Engineer: This site offers a largely hydrophobic helix beside strands and loops with exposed backbone, so a binder must cover greasy side chains while satisfying polar groups. The target is a bacterial 4-fold beta flower domain-containing protein.

Target sequence: MKNRVAILIVSALLTAAVQMGRAADLQPLFDKECQLVGWIEPMAHIFNTDMKWVAYISAGHAWSAESGGWLGPVPGLICLDKTGRVVAWNPKEKVAGTSARPATPSRAARVSRPARPSRPANPSRPARPSRPARGWSDLSFWGWLSQ

Starting minibinder: SIFEKNPRSVKKFLFALLDKYLKDFDDEDKEEIFKIIFELSKNSDQLLFFVQQMLKILEKLSGNKEIKYSIKYDPENNKYIVKADGEKVEIYLN

Structure prediction before any mutation:
């Protein structure tokens, strides 16, 4: 490969590949309009489409990486707002959310950022999304992160 | 399978974008970039990730921070749909 621009592209792709390998199992997050909004490392981290770290997952809840504020529950690969409505989801899991308003998590649940997890197994092919139990959040993914 | 449909369509998509945004690329360089993306991608989610990263890289390198693209999931057909500046590719999940 002789083209300097091609070398830069390859170097950037290899840098992204290191992040993908270290994240173990980054999976895409889609909003209610089925638009890609970010990437989730299950039980660990949430990234936006620029691969900026925007939230972490502790005790089954998302917390802002910037403020440490509570964002809502994260059952599996589903991001919920504080009322249990779906903000973002992944095709490998049914879009169900919670059937009841989630309780505010304890301060202990906000504990220090987790270590980057080992790679989990990919789940089987998901069913098509259904209407979530408490409906879709009025918050955009960005609005959810900015709470 | 994803290996029969996704490689040809993704290659065509990537070559069209490389030709549009970066001039003087020969076929060897384009083929190498495609090969790297496909070898790095172990499944459809990783392929989506590297296609999305490639769009970000092109936006930065072209000086055009307004490469308008969308990435959607199509639940009816279980595929990702990537559109960028008049080009389109579909990535089937598995």
């Amino acid at each position: 490969m002789k083209n300097r621009v091609a070398i830069l592209i390859v170097s950037a792709l290899l840098t992204a590949a290191v992040q993908m390998g270290r994240a173990a199992d980054l999976q895409p997050l889609f909003d209610k309009e089925c638009q890609l909004v970010g990437w989730i490392e299950p039980m660990a981290h949430i990234f936006n489409t620029d691969m900026k770290w925007v939230a972490y997952i502790s005790a089954g809840h998302a917390w802002s990486a910037e403020s440490g504020g509570w964002l809502g529950p994260v059952p599996g690969l589903i991001c919920l707002d504080k009322t249990g409505r779906v903000v973002a989801w992944n095709p490998k899991e049914k879009v169900a959310g919670t059937s009841a308003r989630p309780a505010t998590p304890s301060r202990a649940a906000r504990v220090s950022r987790p270590a980057r997890p080992s790679r989990p197994a990919n789940p089987s092919r998901p069913a098509r999304p259904s209407r979530p139990a408490r409906g879709w959040s009025d918050l955009s993914f960005w609005g959810w992160l900015s709470q | 399978s994803i290996f029969e449909k996704n490689p040809r369509s993704v290659k065509k998509f990537l070559f069209a974008l490389l030709d549009k945004y970066l001039k003087d690329f020969d076929d060897e360089d384009k083929e190498e970039i495609f090969k790297i993306i496909f070898e790095l991608s172990k499944n459809s989610d990783q392929l989506l990730f590297f296609v999305q990263q490639m769009l970000k890289i092109l936006e930065k390198l072209s000086g055009n921070k307004e490469i308008k693209y969308s990435i959607k999931y199509d639940p009816e057909n279980n595929k990702y749909i990537v559109k960028a500046d008049g080009e389109k590719v579909e990535i089937y999940l598995n």

Analyst: The complexes are models, so every binding outcome is a prediction, not a measurement. Each variant edits the binder and is compared with the reference, the best design so far.

Engineer: Binder Lys56 forms a salt bridge with target Asp50, while Asp26 has no steady contact. Does D26S/K56I impair binding?

Analyst: Yes, predicted binding is impaired. Neither new residue holds a contact, and the pose shifts. Losing the charge pair is a plausible cause, though the edits aren't separated.

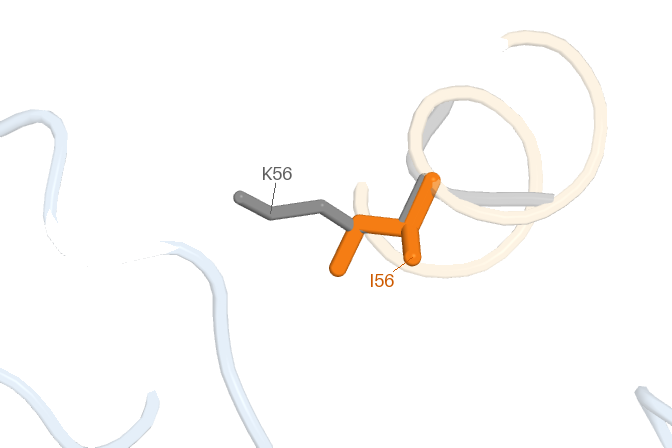
K56I with the old binder overlaid on the new pose; close-ups show old side chains gray, new ones orange and target residues blue, though none is near enough here. The close-ups each come from a single predicted structure, whose polar contacts are dashed; only those that persist from model to model count as bonds in the text.

Engineer: Binder Lys72 rests on target Cys34 and Gln35; Asn94 has no steady partner. How would K72Y/N94Y change the interaction?

Analyst: It would strengthen it, as modelled, and this becomes the reference. Tyr72 lies against target Gln35 and Tyr94 stays free, so the contacts don't explain the gain.

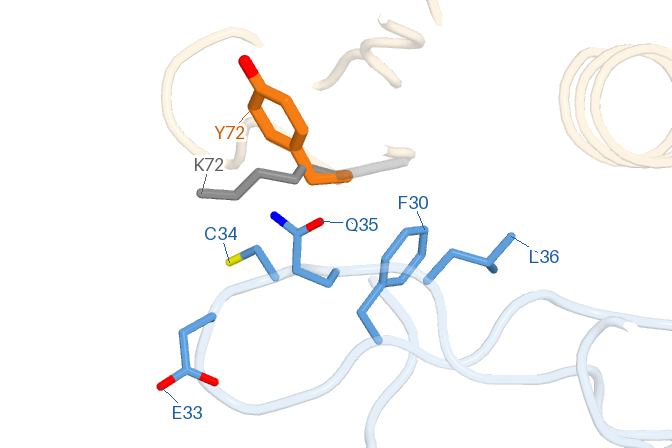
K72Y with target Phe30, Glu33, Cys34, Gln35 and Leu36.

Engineer: Binder Leu40 touches target Ala17. Would L40N be a gain or a loss?

Analyst: A predicted gain, carried forward alongside both tyrosines. Asn40 still touches Ala17, while binder Ile36 picks up target Leu14 and binder Ile33 leaves target Ala6. The helices may settle together differently.

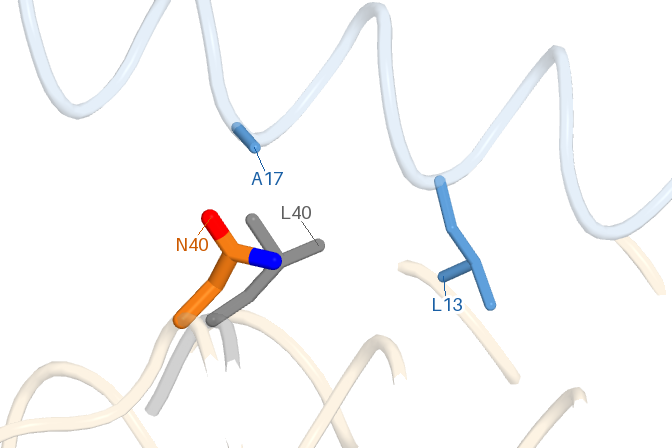
L40N with target Leu13 and Ala17.

Engineer: Binder Asp24 makes a backbone hydrogen bond to target Asn3, and Asp29 meets target Ala6. Does D24G/D29N impair binding?

Analyst: No, predicted binding is left intact, and the reference stays. Gly24 only grazes target Lys2, and Asn29 keeps Ala6. Neither charge seems essential.

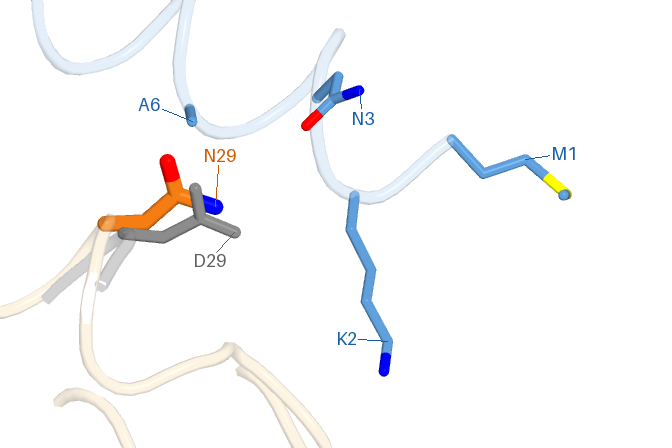
D29N with target Met1, Lys2, Asn3 and Ala6.

Engineer: Binder Leu48 sits on target Pro28 and Trp39, and Phe49 on target Ala16, Met20, Trp39 and Met51. How would L48Q/F49Y change the interaction?

Analyst: It would weaken it greatly in the model. The pose shifts and Gln48 loses contact. Tyr49 hydrogen-bonds to the target's Ala16 backbone and touches its Met20 and Met43, but leaves Trp39. Added polarity probably suits this hydrophobic patch poorly.

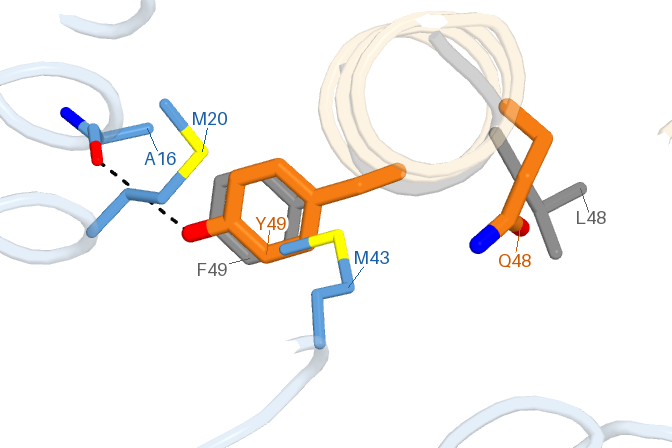
L48Q/F49Y with target Ala16, Met20 and Met43, the old binder overlaid on the new pose.

Engineer: Binder Ile57 covers target Ile9, Ala12 and Leu13. Would I57V be a gain or a loss?

Analyst: Neither is predicted, so it isn't kept. Val57 gives up Leu13 but retains the other two, which apparently suffices.

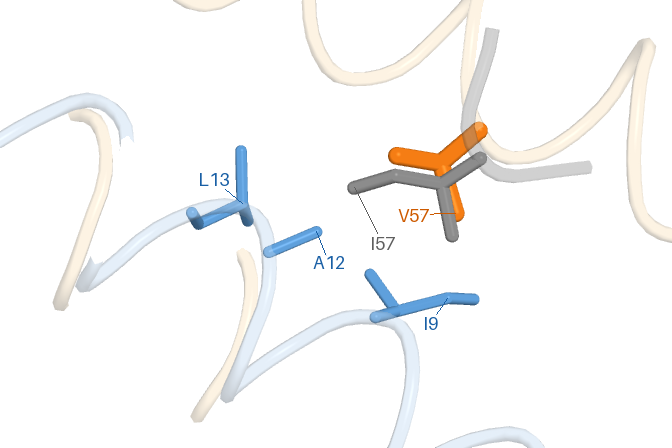
I57V with target Ile9, Ala12 and Leu13.

Engineer: Binder Glu66, in a loop, has no lasting target contact. Does E66I impair binding?

Analyst: No, computed binding is about the same, and the reference stands. Ile66 finds no partner either, so its hydrophobicity likely goes unused.

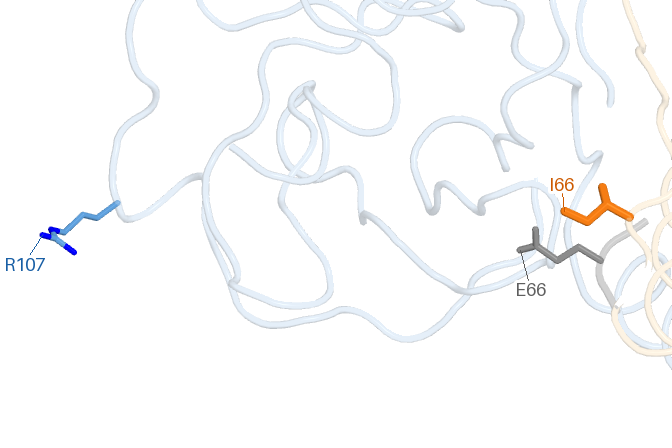
E66I with target Arg107.

Engineer: Binder Leu61 touches target Ile9. Binder Ile71 lies against target Leu36 and pairs with its backbone. How would L61M/I71N change the interaction?

Analyst: It would weaken it sharply, by prediction. Met61 reaches target Val5, Leu8 and Ile9, but Asn71 loses Leu36 and the pose shifts. Asparagine favors strands less than isoleucine does, which may undo the pairing, though either edit could contribute.

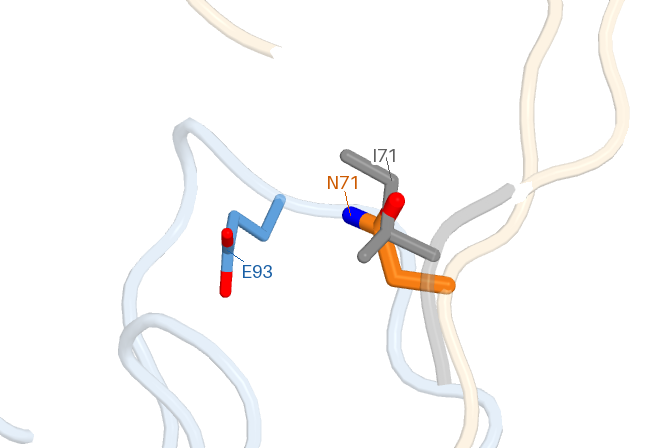
I71N with target Glu93, the old binder overlaid on the new pose.

Engineer: Binder Leu18 grazes target Ile9, and in this reference Tyr72 rests on target Pro102. Would L18N/Y72D be a gain or a loss?

Analyst: A large predicted loss. Asn18 has no steady contact, and Asp72 only brushes target Phe30, Glu33, Cys34 and Gln35. Glu33 may repel the new acid, and losing Leu18 may loosen the binder's own core.

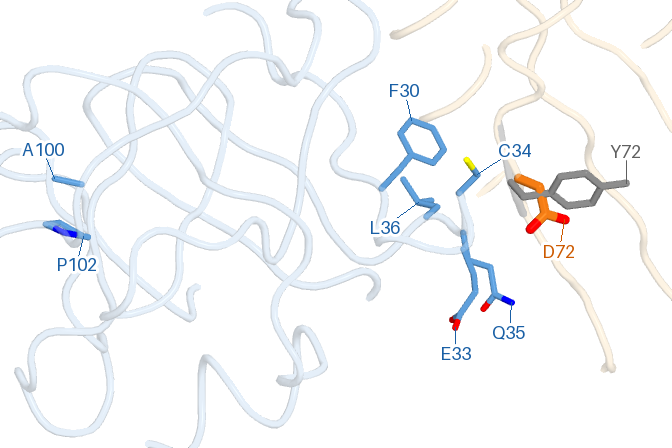
Y72D with target Phe30, Glu33, Cys34, Gln35 and Pro102.

Engineer: Binder Leu48 contacts target Pro28 and Trp39, and Phe50 covers target Ala16 and Ala17. Does L48H/F50Y impair binding?

Analyst: Yes, severely, as predicted. The binder has no reliable placement, so new contacts can't be read. Both poor variants at position 48 make it more polar, but each also changes a phenylalanine, so the cause stays uncertain.

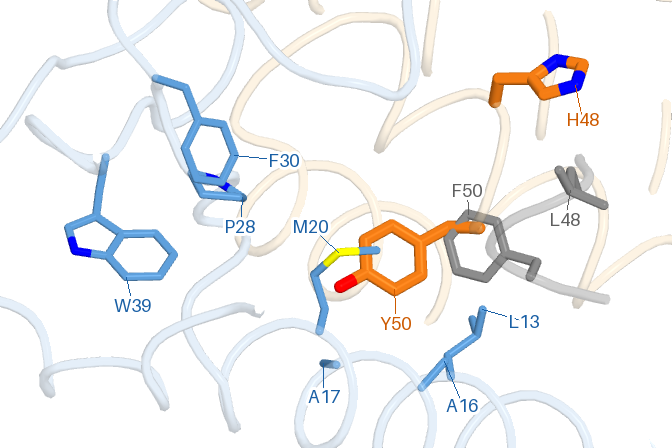
L48H/F50Y with target Ala16, Ala17, Pro28 and Trp39.

Engineer: How would Y72E alone, replacing the binder ring on target Pro102, change the interaction?

Analyst: It would weaken it in the model. Glu72 merely skims target Phe30, Cys34 and Gln35. This isolates the position and, with the aspartate result, suggests that acids fit poorly here.

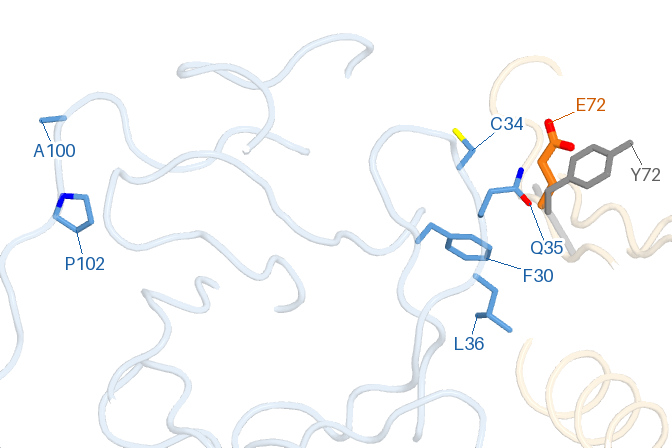
Y72E with target Phe30, Cys34, Gln35 and Pro102.

Engineer: Binder Lys60 grazes target Ala109. Binder Tyr73 nestles against target Phe30, Trp89 and Pro91 and pairs with the Cys34 backbone. Would K60F/Y73D be a gain or a loss?

Analyst: A heavy predicted loss. Neither new residue holds a contact, and binder Tyr80 leaves target Pro28. The likelier cause is position 73, where a small acid can't replace a ring among aromatic neighbors.

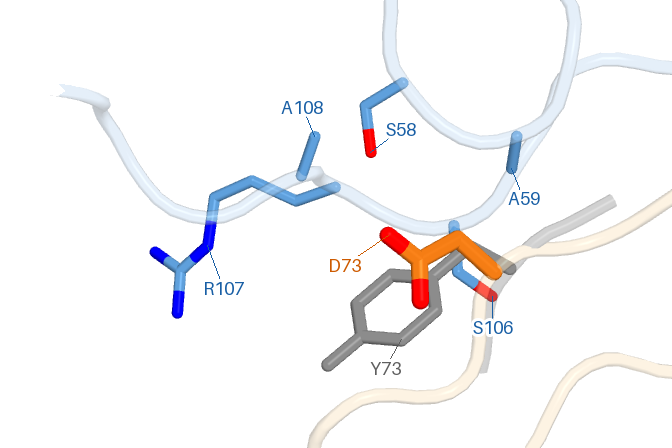
Y73D with target Ser58, Ala59 and Arg107, the old binder overlaid on the new pose.

Engineer: Binder Phe25 spans target Asn3, Val5, Ala6 and Ile9, and Gln53 touches target Ala16. Does F25Y/Q53L impair binding?

Analyst: No, modelled binding holds about level, so the reference stays. Tyr25 keeps only Asn3, while Leu53 settles on target Leu13. Lost and gained packing may cancel.

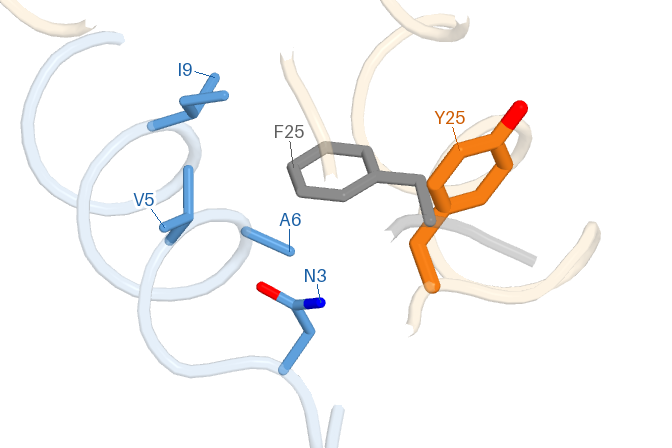
F25Y with target Asn3, Val5, Ala6 and Ile9.

Engineer: Binder Asp45 touches target Pro28, and Leu61 touches target Ile9. How would D45R/L61F change the interaction?

Analyst: It would weaken it greatly, by prediction. Yet Arg45 hydrogen-bonds to the backbone of target Ala24 and Leu26, and Phe61 reaches target Val5, Leu8 and Ile9. These added contacts don't explain the loss. Arginine may be unwelcome near target Lys92, which formed a salt bridge with Asp45 in the starting design.

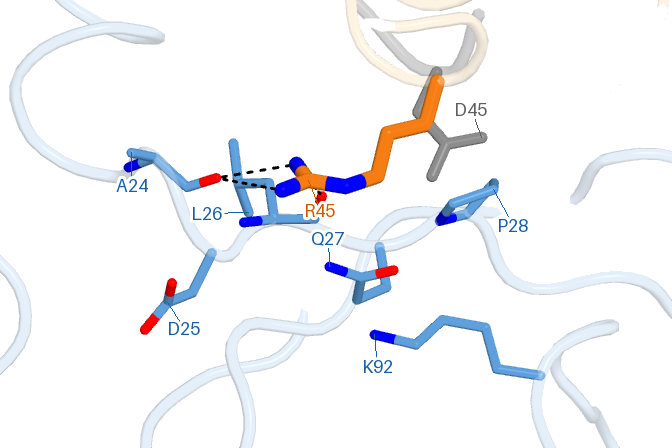
D45R with target Ala24, Leu26, Gln27, Pro28 and Lys92.

Engineer: Binder Gln52 touches target Leu36 and Thr49, hydrogen-bonding to Trp39 and the Thr49 backbone. Binder Tyr72 sits on target Pro102. Would Q52N/Y72K be a gain or a loss?

Analyst: A predicted gain, and the new reference. Asn52 keeps both hydrogen bonds, and the restored Lys72 returns to target Cys34 and Gln35. Binder Phe50 adds target Met20, and binder Lys56 hydrogen-bonds to target Thr49. The shorter amide may let the helix sit closer, though neither edit is isolated.

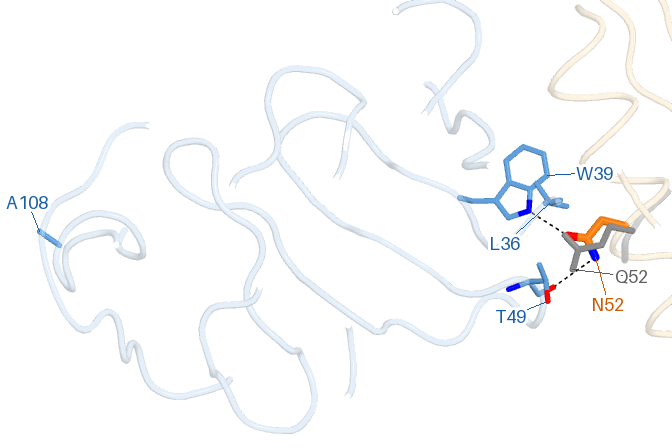
Q52N with target Leu36, Trp39 and Thr49.

Engineer: Binder Leu22 meets target Val5, and Gln46 meets target Met20. Does L22E/Q46E impair binding?

Analyst: No, predicted binding is roughly unchanged, and the edits aren't kept. Glu22 lets go of Val5, while Glu46 stays on Met20. Both positions seem to tolerate charge.

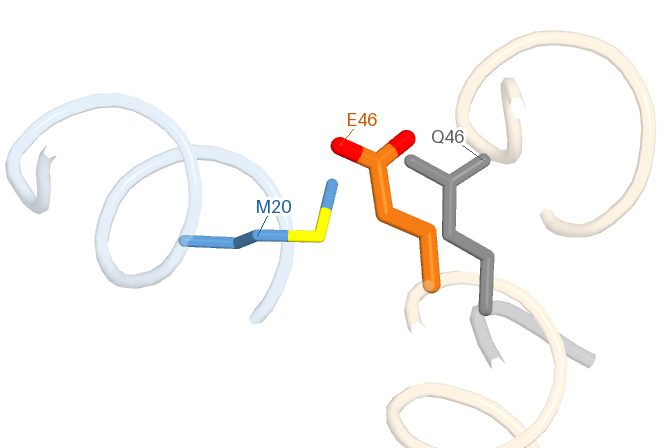
Q46E with target Met20.

Engineer: Binder Glu28 has no steady partner, and Ile36 lies on target Val10 and Leu14. How would E28N/I36V change the interaction?

Analyst: It likely wouldn't change it in the model, so the reference stands. Asn28 stays free, and Val36 keeps both contacts and adds target Leu13. A smaller branched side chain seems sufficient.

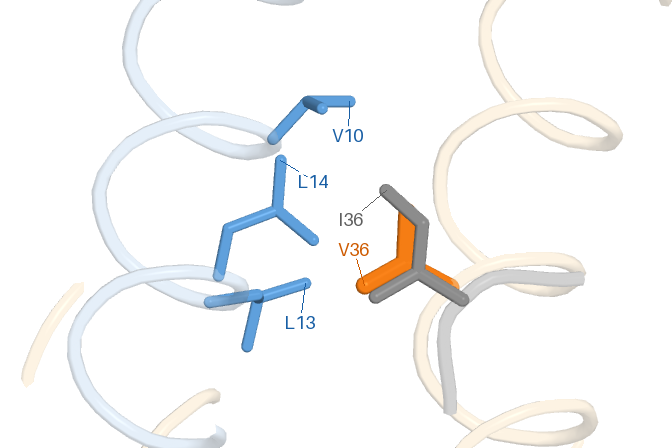
I36V with target Val10, Leu13 and Leu14.

Engineer: Which design comes out best overall?

Analyst: The one carrying L40N, Q52N and N94Y, with position 72 back to lysine. It is predicted to bind far better than the start, with a confidently modelled interface.

Its sequence: SIFEKNPRSVKKFLFALLDKYLKDFDDEDKEEIFKIIFENSKNSDQLLFFVNQMLKILEKLSGNKEIKYSIKYDPENNKYIVKADGEKVEIYLY

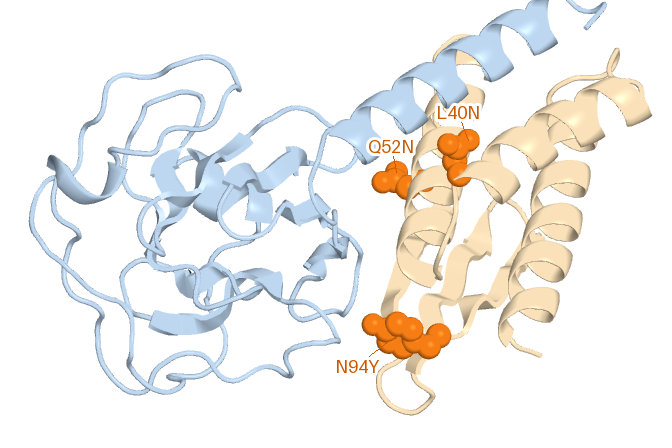
The final complex, target pale blue and binder pale orange, with side chains that differ from the start as orange spheres.

Engineer: What does this target want from a binder?

Analyst: The predictions favor hydrophobic Leu48, Phe49 and Phe50 on the binder, covering target Pro28, Trp39, Ala16 and Met20. Beside them, they favor an amide at binder position 52 for target Trp39 and Thr49, and Lys56 for target Asp50. The binder strand appears to need Ile71 and Tyr73, pairing with target Leu36 and Cys34, with the tyrosine ring against target Phe30 and Trp89. Along the target helix, isoleucine or valine serves at binder positions 36 and 57, and asparagine beats leucine at 40.

They disfavor an acid at binder position 72, where lysine or tyrosine fits. On the less certain evidence of paired edits, they also disfavor more polar side chains at 48 to 50 and 71, aspartate at 73, arginine at 45, and methionine or phenylalanine at 61.